# Side-chain swaps in a nanobody against a RelE/ParE family toxin

The target is a type II toxin-antitoxin system RelE/ParE family toxin from Micrococcaceae.

Target sequence: MSGYTPLLTEAALRALAGLSPRTAGPLLAFVCGSLAGDPRHRSHQLRGELADCRSARRGDYRVLIVLDEESRTMSVADISPRTTVYRTSQRCG

Starting nanobody (VHH), numbered sequentially along the chain: DVQLVESGGGSVQAGGSLRLSCAASGRTSSAFLMAWFRQAPGKEREFVVAIFRSSGAQSYADSVKGRFTISVDNAKDTVYLQMNSLKPEDTAVYYCAALAPGSVDDLWKFYWGLGTQVTVSS

The two are predicted to dock like this:
């Protein structure tokens, strides 16, 4: 399938491990499927200091990603509740 | 690297059972989770089930809950998918996957097998 190869940072991995299995499964399916297949359509660029990130929504959660066009990879930098307020100390990647 | 080899696919009548195996080699002891995905012709790859290695916790797609069971034999580095009460809509290529450390520091990657065909006829 064309698209991007999904990668996870250790922070995203820890976030995933903290989710219930019922929540984690659908998010994995989203990340590996539709999000990685067309991340530019399924996410939007963030503003300001987080402008290197894109945000995708799945249910009550947001997935922060960084795209690398040279390698065609999609790095998942964070998985958090949709209501999370991002701070300048939070970085993509 | 991680290498995954699926086996156990085949043809079965609706209502039947199959057991898939996924033999893992390489750094699979470092895997965060193991999973099964499937892809039917003309469709996107879809999640079937995952098991988190450290906790043993499992997550199933709604379409397979109660019919499919994942298990792991850590001594053999093998993951199994027991598929019962099979339906024609379960027809697909089934892929084993592992989320394990990649070649770049601090990044984790999905490793995929080549897949095994499951065909369920009515």
């Amino acid at each position: 399938m064309s698209g991007y190869t999904p990668l996870l940072t250790e922070a995203a991995l820890r976030a995933l491990a903290g989710l219930s299995p019922r929540t984690a499964g659908p998010l994995l399916a989203f990340v590996c499927g539709s999000l990685a297949g067309d991340p530019r359509h399924r996410s939007h660029q963030l503003r300001g200091e987080l402008a290197d990130c894109r945000s995708a929504r799945r249910g009550d959660y947001r997935v922060l990603i960084v795209l690398d066009e040279e390698s065609r990879t999609m790095s998942v930098a964070d998985i958090s509740p949709r209501t999370t307020v991002y701070r300048t100390s939070q970085r993509c990647g | 690297d991680v290498q995954l080899v699926e086996s156990g696919g085949g043809s079965v009548q609706a209502g039947g059972s199959l057991r898939l195996s996924c033999a893992a080699s390489g750094r699979t002891s470092s895997a965060f989770l193991m999973a099964w995905f499937r892809q039917a012709p003309g469709k996107e790859r879809e999640f079937v089930v995952a098991i988190f290695r450290s906790s043993g916790a499992q997550s199933y797609a709604d379409s397979v809950k109660g019919r499919f069971t994942i298990s792991v034999d850590n001594a053999k580095d093998t993951v199994y998918l027991q598929m019962n009460s099979l339906k024609p809509e379960d027809t697909a290529v089934y892929y084993c996957a592992a989320l394990a450390p990649g070649s770049v520091d601090d990044l984790w990657k999905f490793y995929w097998g080549l897949g095994t065909q499951v065909t369920v006829s009515s």

All structures and outcomes here are computed predictions, and no affinity has been measured.

## Step 1: p.Phe32Tyr + p.Phe52Leu + p.Leu107Trp

In the binder, Phe32 (CDR1) rests against target Leu13 and Ala17, Phe52 (CDR2) against target Ala24, and Leu107 (CDR3) against target Thr9. Carrying these swaps, the binder is predicted to be much weaker than the starting design, which is kept. No reliable pose emerges. Three contact residues change shape at once, so none can be singled out.

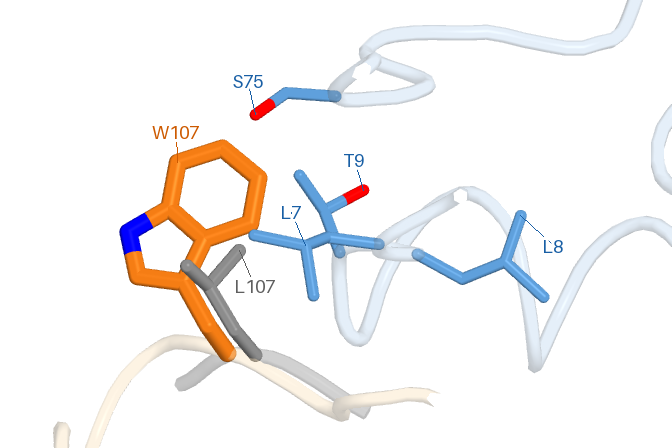
The p.Leu107Trp swap near target Leu7, Leu8, Thr9 and Ser75; close-ups show old side chains in gray, new ones in orange and target residues in blue. Here and below, any dashes link polar atoms that lie close in one sampled model; the discussion ignores those that don't recur across predictions.

## Step 2: p.Gln58Thr + p.Ser59Ile

In CDR2, Gln58 grazes target Pro21. Ser59 lies against that proline and hydrogen-bonds to the backbone of target Pro21 and Gly25. This form of the binder is predicted to grip the target more tightly and becomes the best design so far.

Thr58 still only brushes Pro21, while Ile59 gives up the hydrogen bonds and covers target Pro21, Ala24 and Gly25. A nonpolar side chain plausibly suits this helical patch of small residues, although Thr58 could also account for the gain.

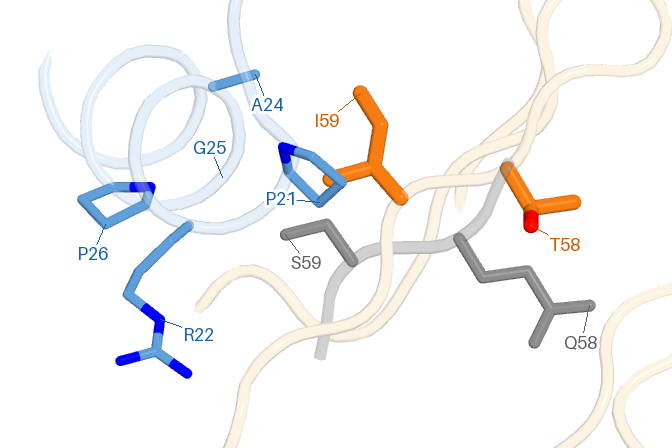
The p.Ser59Ile and p.Gln58Thr swaps beside target Pro21, Ala24 and Gly25.

## Step 3: p.Ala31Ile + p.Phe32His + p.Lys109Gly

Binder Ala31 (CDR1) has no stable contact, Phe32 meets target Leu13 and Ala17, and Lys109 (CDR3) lies along target Leu7. In this variant, predicted recognition of the target is far poorer than in the best design so far, and the swaps are dropped. The complex cannot be placed with confidence. A polar histidine ring may sit badly against leucine and alanine.

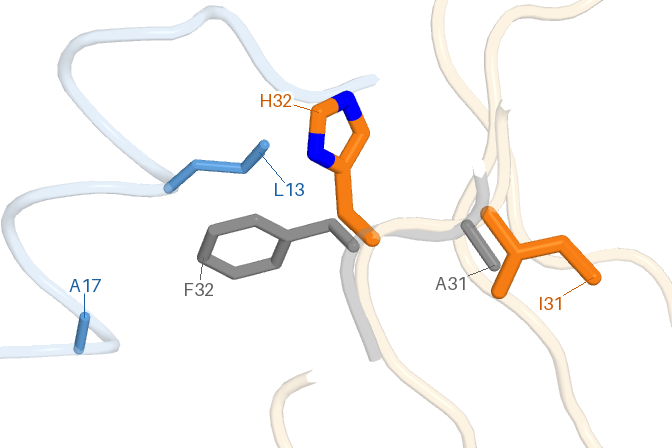
The p.Phe32His and p.Ala31Ile swaps near target Leu13 and Ala17, overlaid on the earlier design's pose.

## Step 4: p.Phe52Tyr + p.Ile59Ser + p.Ser103Ala + p.Lys109Ala

Binder Phe52 and Ser103 (CDR3) now lack steady contacts. Ile59 covers target Pro21, Ala24 and Gly25, and Lys109 touches target Leu7. The variant's modelled hold on the target is much weaker, and it is discarded.

Tyr52 reaches target Pro21, whose backbone accepts a hydrogen bond from Ser59. Ala103 makes no lasting contact, and Ala109 only skims target Pro6 and Leu7. The tyrosine hydroxyl may be unwelcome on this nonpolar surface, but the contacts do not explain so large a loss.

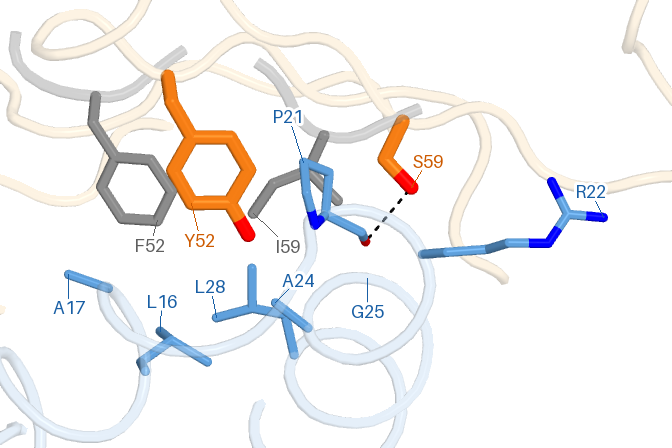
The p.Ile59Ser and p.Phe52Tyr swaps near target Leu16, Pro21, Ala24 and Gly25.

## Step 5: p.Ile59Asn + p.Phe110Leu

Binder Ile59 sits on target Pro21, Ala24 and Gly25, and Phe110 (CDR3) on target Leu8 and Cys32. All told, the variant is predicted to bind far more weakly and is not kept.

Asn59 hydrogen-bonds to the backbone of target Pro21 and Arg22, and binder Phe52 and Ala57 gain contacts. However, Leu110 retains only Cys32, and binder Trp112 loses its contact with that cysteine. Leucine may fill this hydrophobic site less completely than a phenyl ring.

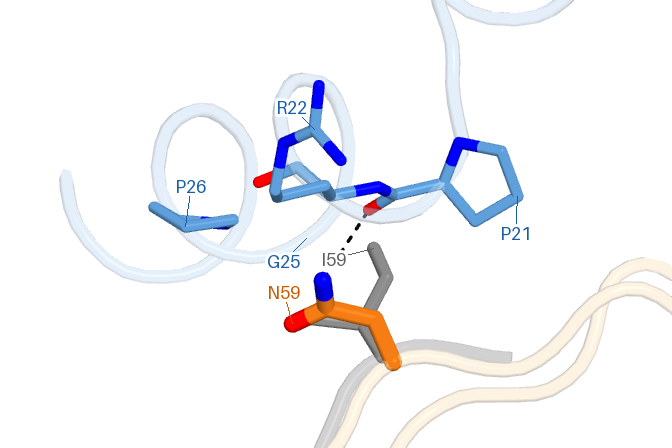
The p.Ile59Asn swap near target Pro21, Arg22 and Gly25, with the old binder overlaid on the new pose.

## Step 6: p.Ile59Ser + p.Ser103Arg

Binder Ile59 contacts target Pro21, Ala24 and Gly25, whereas Ser103 has no regular partner. Carrying these swaps, the binder is predicted to be about as strong as the best design so far, which stays in place.

Ser59 hydrogen-bonds to the target Pro21 backbone, binder Phe52 regains target Ala24, and Arg103 finds no partner. A backbone hydrogen bond may therefore be a fair exchange for isoleucine's packing.

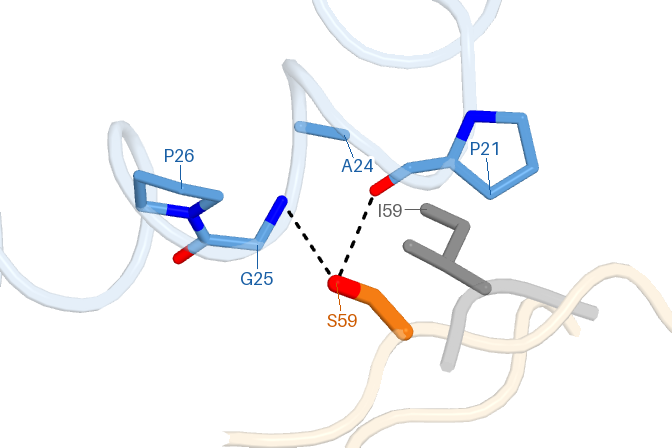
The p.Ile59Ser swap beside target Pro21, Ala24 and Gly25.

## Step 7: p.Ala57Asn + p.Ile59Ser + p.Asp105Val

Neither Ala57 (CDR2) nor Asp105 (CDR3) touches the target consistently, while Ile59 occupies the target's Pro21, Ala24 and Gly25 patch. This form is predicted to grip more tightly and becomes the best design so far.

Ser59 hydrogen-bonds to the backbone of both Pro21 and Gly25, and binder Phe52 settles against target Leu16 and Ala24. Asn57 and Val105 form no steady contacts. Since serine brings no gain in step 6, they may help indirectly, perhaps by shaping their loops.

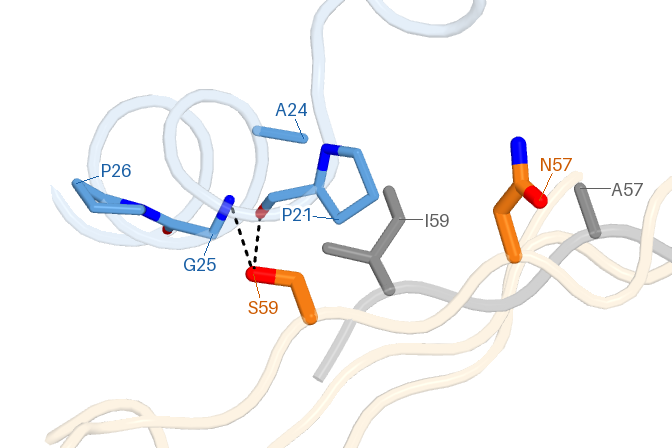
The p.Ile59Ser and p.Ala57Asn swaps near target Pro21, Ala24 and Gly25.

## Step 8: p.Phe32Glu + p.Ala50Tyr + p.Phe52Ala + p.Phe110Tyr

Binder Phe32 meets target Leu13 and Ala17, Ala50 (CDR2) grazes target Leu28, and Phe52 meets target Leu16 and Ala24. Phe110 nestles among target Pro6, Leu8, Leu28 and Cys32. Predicted recognition is far poorer in this variant, which is set aside.

No dependable pose is found. A charge at 32, added bulk at 50, a missing ring at 52 or a hydroxyl at 110 could each disturb hydrophobic packing.

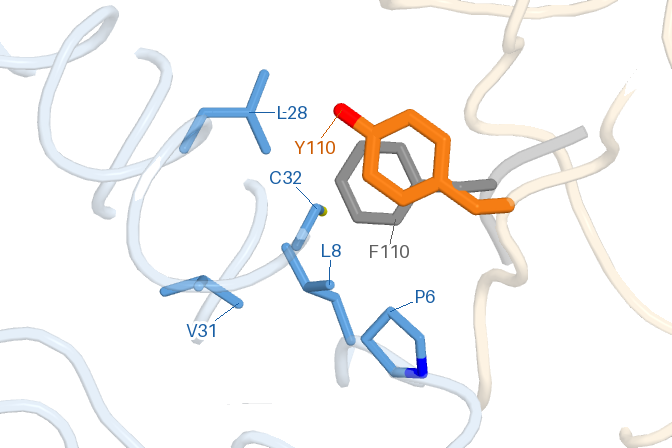
The p.Phe110Tyr swap among target Pro6, Leu8, Leu28 and Cys32.

## Step 9: p.Ala31Ile + p.Lys109Gly

Binder Ala31 has no steady contact, and Lys109 lies against target Leu7. The variant's predicted hold on the target is essentially unchanged, and the best design so far remains.

Ile31 gains no contact, and Gly109 only brushes target Pro6 and Leu7, so the lysine appears dispensable. This points to His32 as the problem in step 3, although the parent design differs.

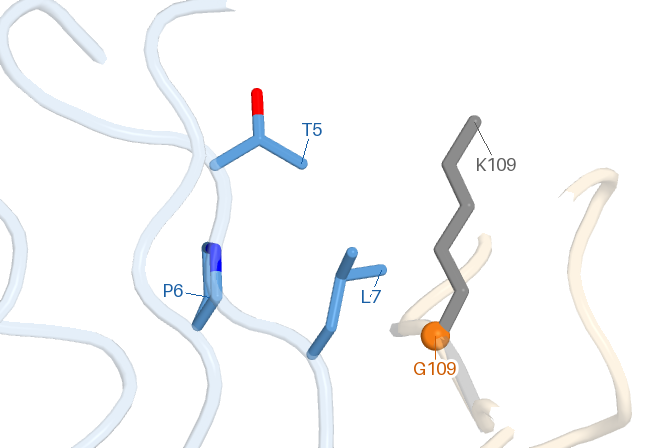
The p.Lys109Gly swap beside target Thr5, Pro6 and Leu7.

## Step 10: p.Ala50Thr + p.Leu99Val + p.Trp108Phe + p.Phe110Arg

Binder Ala50 skims target Leu28, and Leu99 (CDR3) contacts target Leu8 and Leu13. Trp108 (CDR3) pairs backbone to backbone with target Leu8, hydrogen-bonds to Glu10 and leans on Leu13. Phe110 fills the target site formed by Pro6, Leu8, Leu28 and Cys32. All told, the variant is expected to bind much more weakly and is rejected.

Its pose is uncertain. Phenylalanine lacks tryptophan's ring NH donor, and arginine would bring a charge into a nonpolar site. Either could contribute.

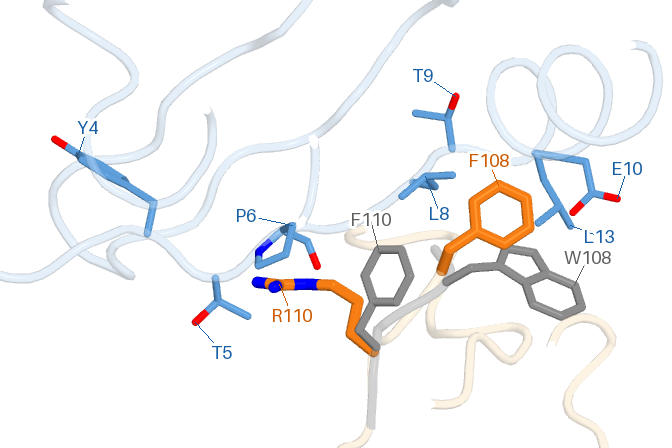
The p.Trp108Phe and p.Phe110Arg swaps near target Pro6, Leu8, Glu10 and Leu13, overlaid on the earlier design's pose.

## Step 11: p.Leu107Thr + p.Phe110Leu

Binder Leu107 touches target Thr9, and Phe110 touches target Pro6, Leu8, Leu28 and Cys32. Carrying these swaps, the binder is predicted to be far weaker, and neither is retained.

No convincing pose results. Leu110 also appears in the large loss of step 5, which suggests that hydrophobicity alone is insufficient here. The smaller Thr107 may add to the cost.

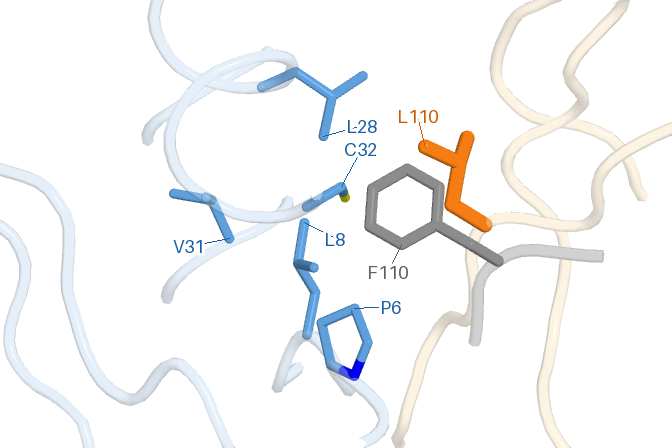
The p.Phe110Leu swap among target Pro6, Leu8, Leu28 and Cys32.

## Step 12: p.Phe32Leu + p.Thr58Met + p.Leu99Trp + p.Phe110Gln

Binder Phe32 rests on target Leu13 and Ala17, Thr58 grazes target Pro21, and Leu99 meets target Leu8 and Leu13. Phe110 occupies its site beside target Leu28 and Cys32. This form is predicted to grip far less tightly and is dropped.

The binder has no well-defined placement. Trp99 may crowd the target's leucines, and the amide of Gln110 would probably lack polar partners.

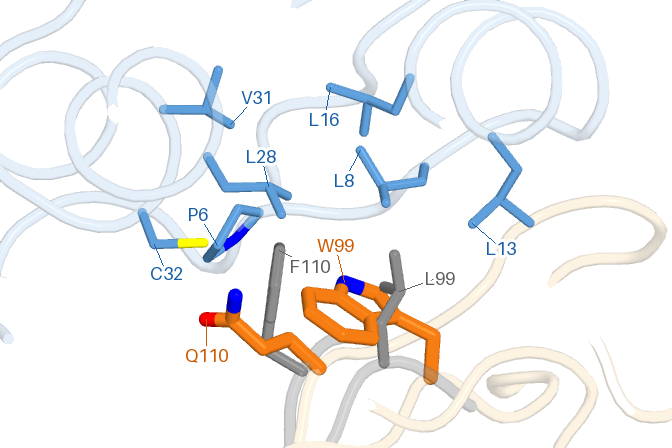
The p.Leu99Trp and p.Phe110Gln swaps near target Leu8, Leu13, Leu28 and Cys32.

## Step 13: p.Thr58Trp + p.Ser59Met

Binder Thr58 brushes target Pro21, and Ser59 hydrogen-bonds to the backbone of target Pro21 and Gly25. In this variant, predicted recognition is poorer than in the best design so far, which is kept.

Trp58 makes only glancing contact despite its size. Met59 covers target Pro21, Ala24 and Gly25, as isoleucine does in step 2, so lost hydrogen bonds alone are an unlikely explanation. Methionine's flexibility or tryptophan's bulk may be responsible.

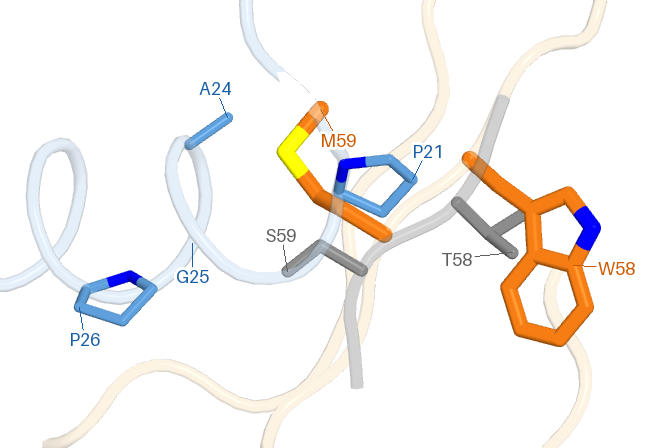
The p.Ser59Met and p.Thr58Trp swaps beside target Pro21, Ala24 and Gly25.

## Step 14: p.Leu99Asp + p.Asp106Asn + p.Phe110Asp

Within CDR3, Leu99 contacts target Leu8 and Leu13, Asp106 lightly touches target Leu8, Thr9 and Glu10, and Phe110 sits among target Pro6, Leu8, Leu28 and Cys32. The variant's computed hold is much weaker, and it is discarded.

No trustworthy pose is obtained. Aspartates at 99 and 110 would have to shed water against nonpolar side chains, a likely penalty.

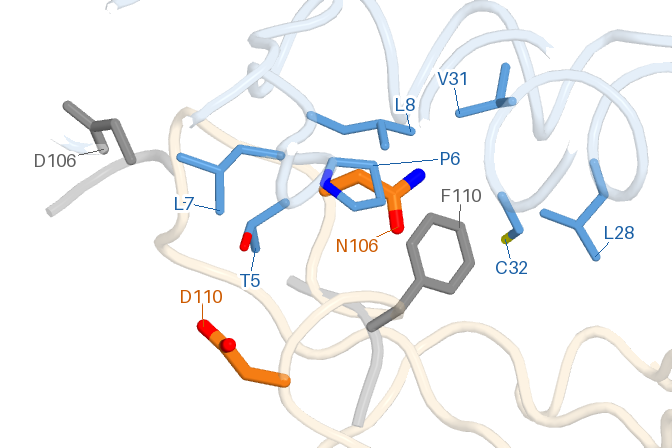
The p.Phe110Asp and p.Asp106Asn swaps near target Pro6, Leu8, Leu28 and Cys32, overlaid on the earlier design's pose.

## Step 15: p.Ala31Ile + p.Phe32Ala + p.Gly102Asn + p.Lys109Gly

Binder Ala31 and Gly102 (CDR3) have no steady contacts. Phe32 lies on target Leu13 and Ala17, and Lys109 on target Leu7. All told, the variant is predicted to bind more strongly and becomes the best design so far.

Ala32 keeps the Leu13 contact and Asn102 reaches Leu7, while Ile31 and Gly109 contribute little directly. Binder Leu107 gains target Leu7 and Leu8, and framework Phe47 gains target Leu28. Meanwhile, binder Leu99 and Trp112 lose their packing.

Ile31 and Gly109 together are neutral in step 9, so the gain probably involves Ala32, Asn102 or both. They may let CDR3 settle more snugly along the target strand.

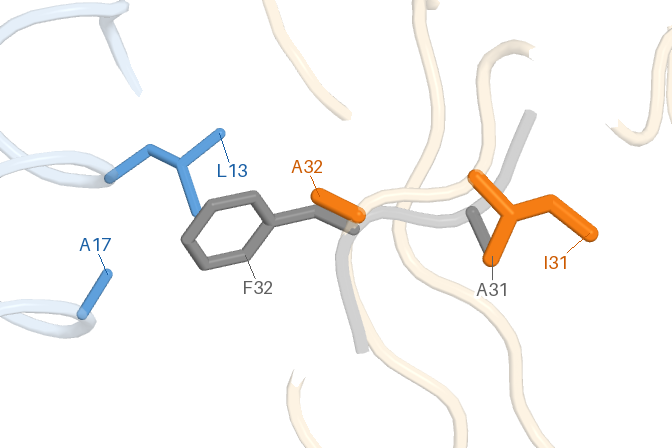
The p.Phe32Ala and p.Ala31Ile swaps near target Leu13 and Ala17.

## Step 16: p.Ser59Gly + p.Leu99Phe + p.Trp108Tyr + p.Phe110Tyr

Binder Ser59 hydrogen-bonds to the target helix backbone, and Leu99 now only grazes target Leu8 and Leu13. Trp108 hydrogen-bonds to target Leu8 and Glu10 and rests on Leu13, while Phe110 meets target Pro6, Leu8, Leu28 and Cys32. Carrying these swaps, the binder is predicted to be much weaker, and they are not adopted.

The pose is unresolved. Gly59 lacks serine's hydroxyl, and aromatic replacements may not reproduce the fit at 108 and 110.

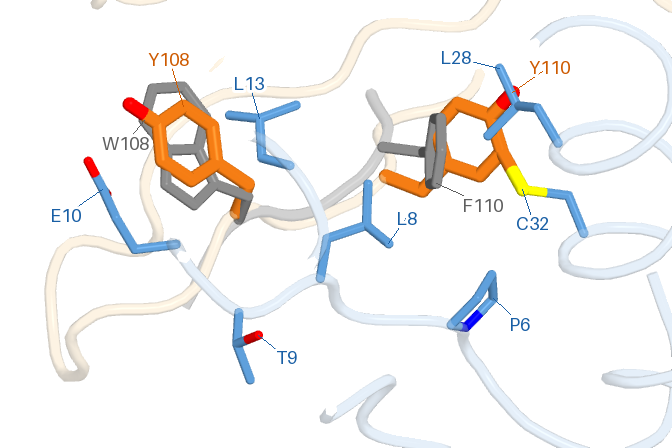
The p.Trp108Tyr and p.Phe110Tyr swaps near target Leu8, Glu10, Leu13 and Cys32.

## Step 17: p.Ala32Gly + p.Ser59Thr + p.Leu107Ile + p.Phe110Gly

Binder Ala32 touches target Leu13, Ser59 bonds to the backbone of target Pro21 and Gly25, and Leu107 spans target Leu7, Leu8 and Thr9. Phe110 fills its hydrophobic site. This form is predicted to grip far less tightly and is set aside.

No reliable complex emerges. Gly110 would leave that site empty, which may mask any effect of the subtler swaps.

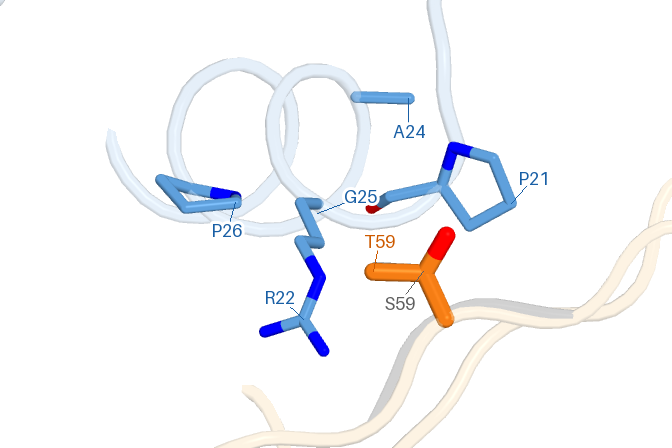
The p.Ser59Thr swap near target Pro21, Ala24 and Gly25, overlaid on the earlier design's pose.

## Step 18: p.Phe52Arg + p.Asn57Leu + p.Thr58Ser + p.Gly109Leu

Binder Phe52 lies against target Leu16, Ala17 and Ala24, and Asn57 now rests on target Pro21. Thr58 skims that proline, and Gly109 skims target Pro6 and Leu7. Predicted recognition is far poorer in this variant, and it is dropped.

The binder again lacks a credible pose. Arg52, a charge facing leucine and alanines, is a plausible cause, though it is not tested alone.

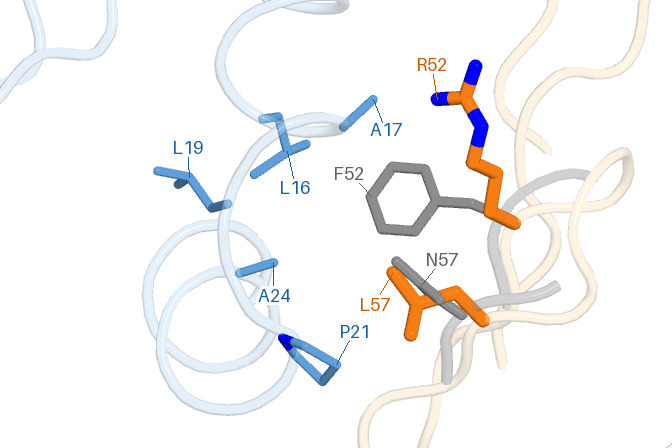
The p.Phe52Arg and p.Asn57Leu swaps near target Leu16, Ala17, Pro21 and Ala24, overlaid on the earlier design's pose.

## The final design

The best design overall comes from step 15 and carries p.Ala31Ile + p.Phe32Ala + p.Ala57Asn + p.Gln58Thr + p.Gly102Asn + p.Asp105Val + p.Lys109Gly. It is predicted to bind far more strongly than the starting nanobody, with a confidently modelled interface.

Final sequence: DVQLVESGGGSVQAGGSLRLSCAASGRTSSIALMAWFRQAPGKEREFVVAIFRSSGNTSYADSVKGRFTISVDNAKDTVYLQMNSLKPEDTAVYYCAALAPNSVVDLWGFYWGLGTQVTVSS

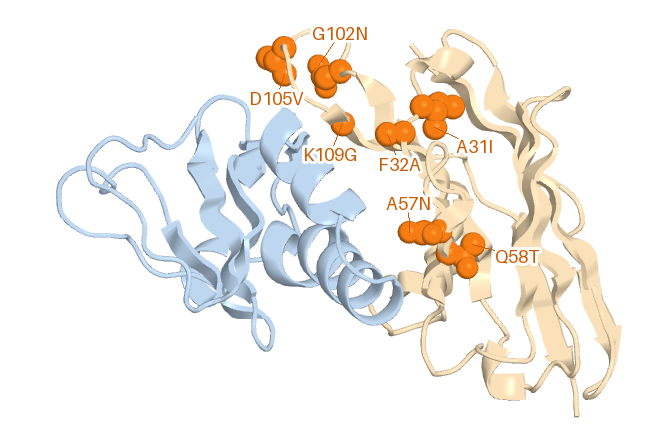
The whole final complex, with the target in pale blue, the binder in pale orange and side chains that differ from the start as orange spheres.

## What the target wants from a binder

The predictions favor mostly nonpolar packing, supported by hydrogen bonds to the target backbone. Along the target strand, they favor binder Phe110 among Pro6, Leu8, Leu28 and Cys32, Trp108 paired with Leu8 and bonded to Glu10, and Leu107 across Leu7 to Thr9. Every replacement at these positions accompanies a large predicted loss, though always alongside other swaps.

On the target helices, they favor binder Phe52 against Leu16, Ala17 and Ala24, with framework Phe37 and Phe47 covering Gly25, Leu28, Ala29 and Cys32. Position 59 accepts either a hydrogen-bonding serine or a closely packed isoleucine. Alanine at 32 is favored together with asparagine at 102, while positions 31, 103 and 109 appear more tolerant.

The predictions argue against charged or polar side chains at binder positions 32, 52, 99 and 110, against long or bulky replacements at 58 and 59 together, and above all against giving up the phenyl ring at 110.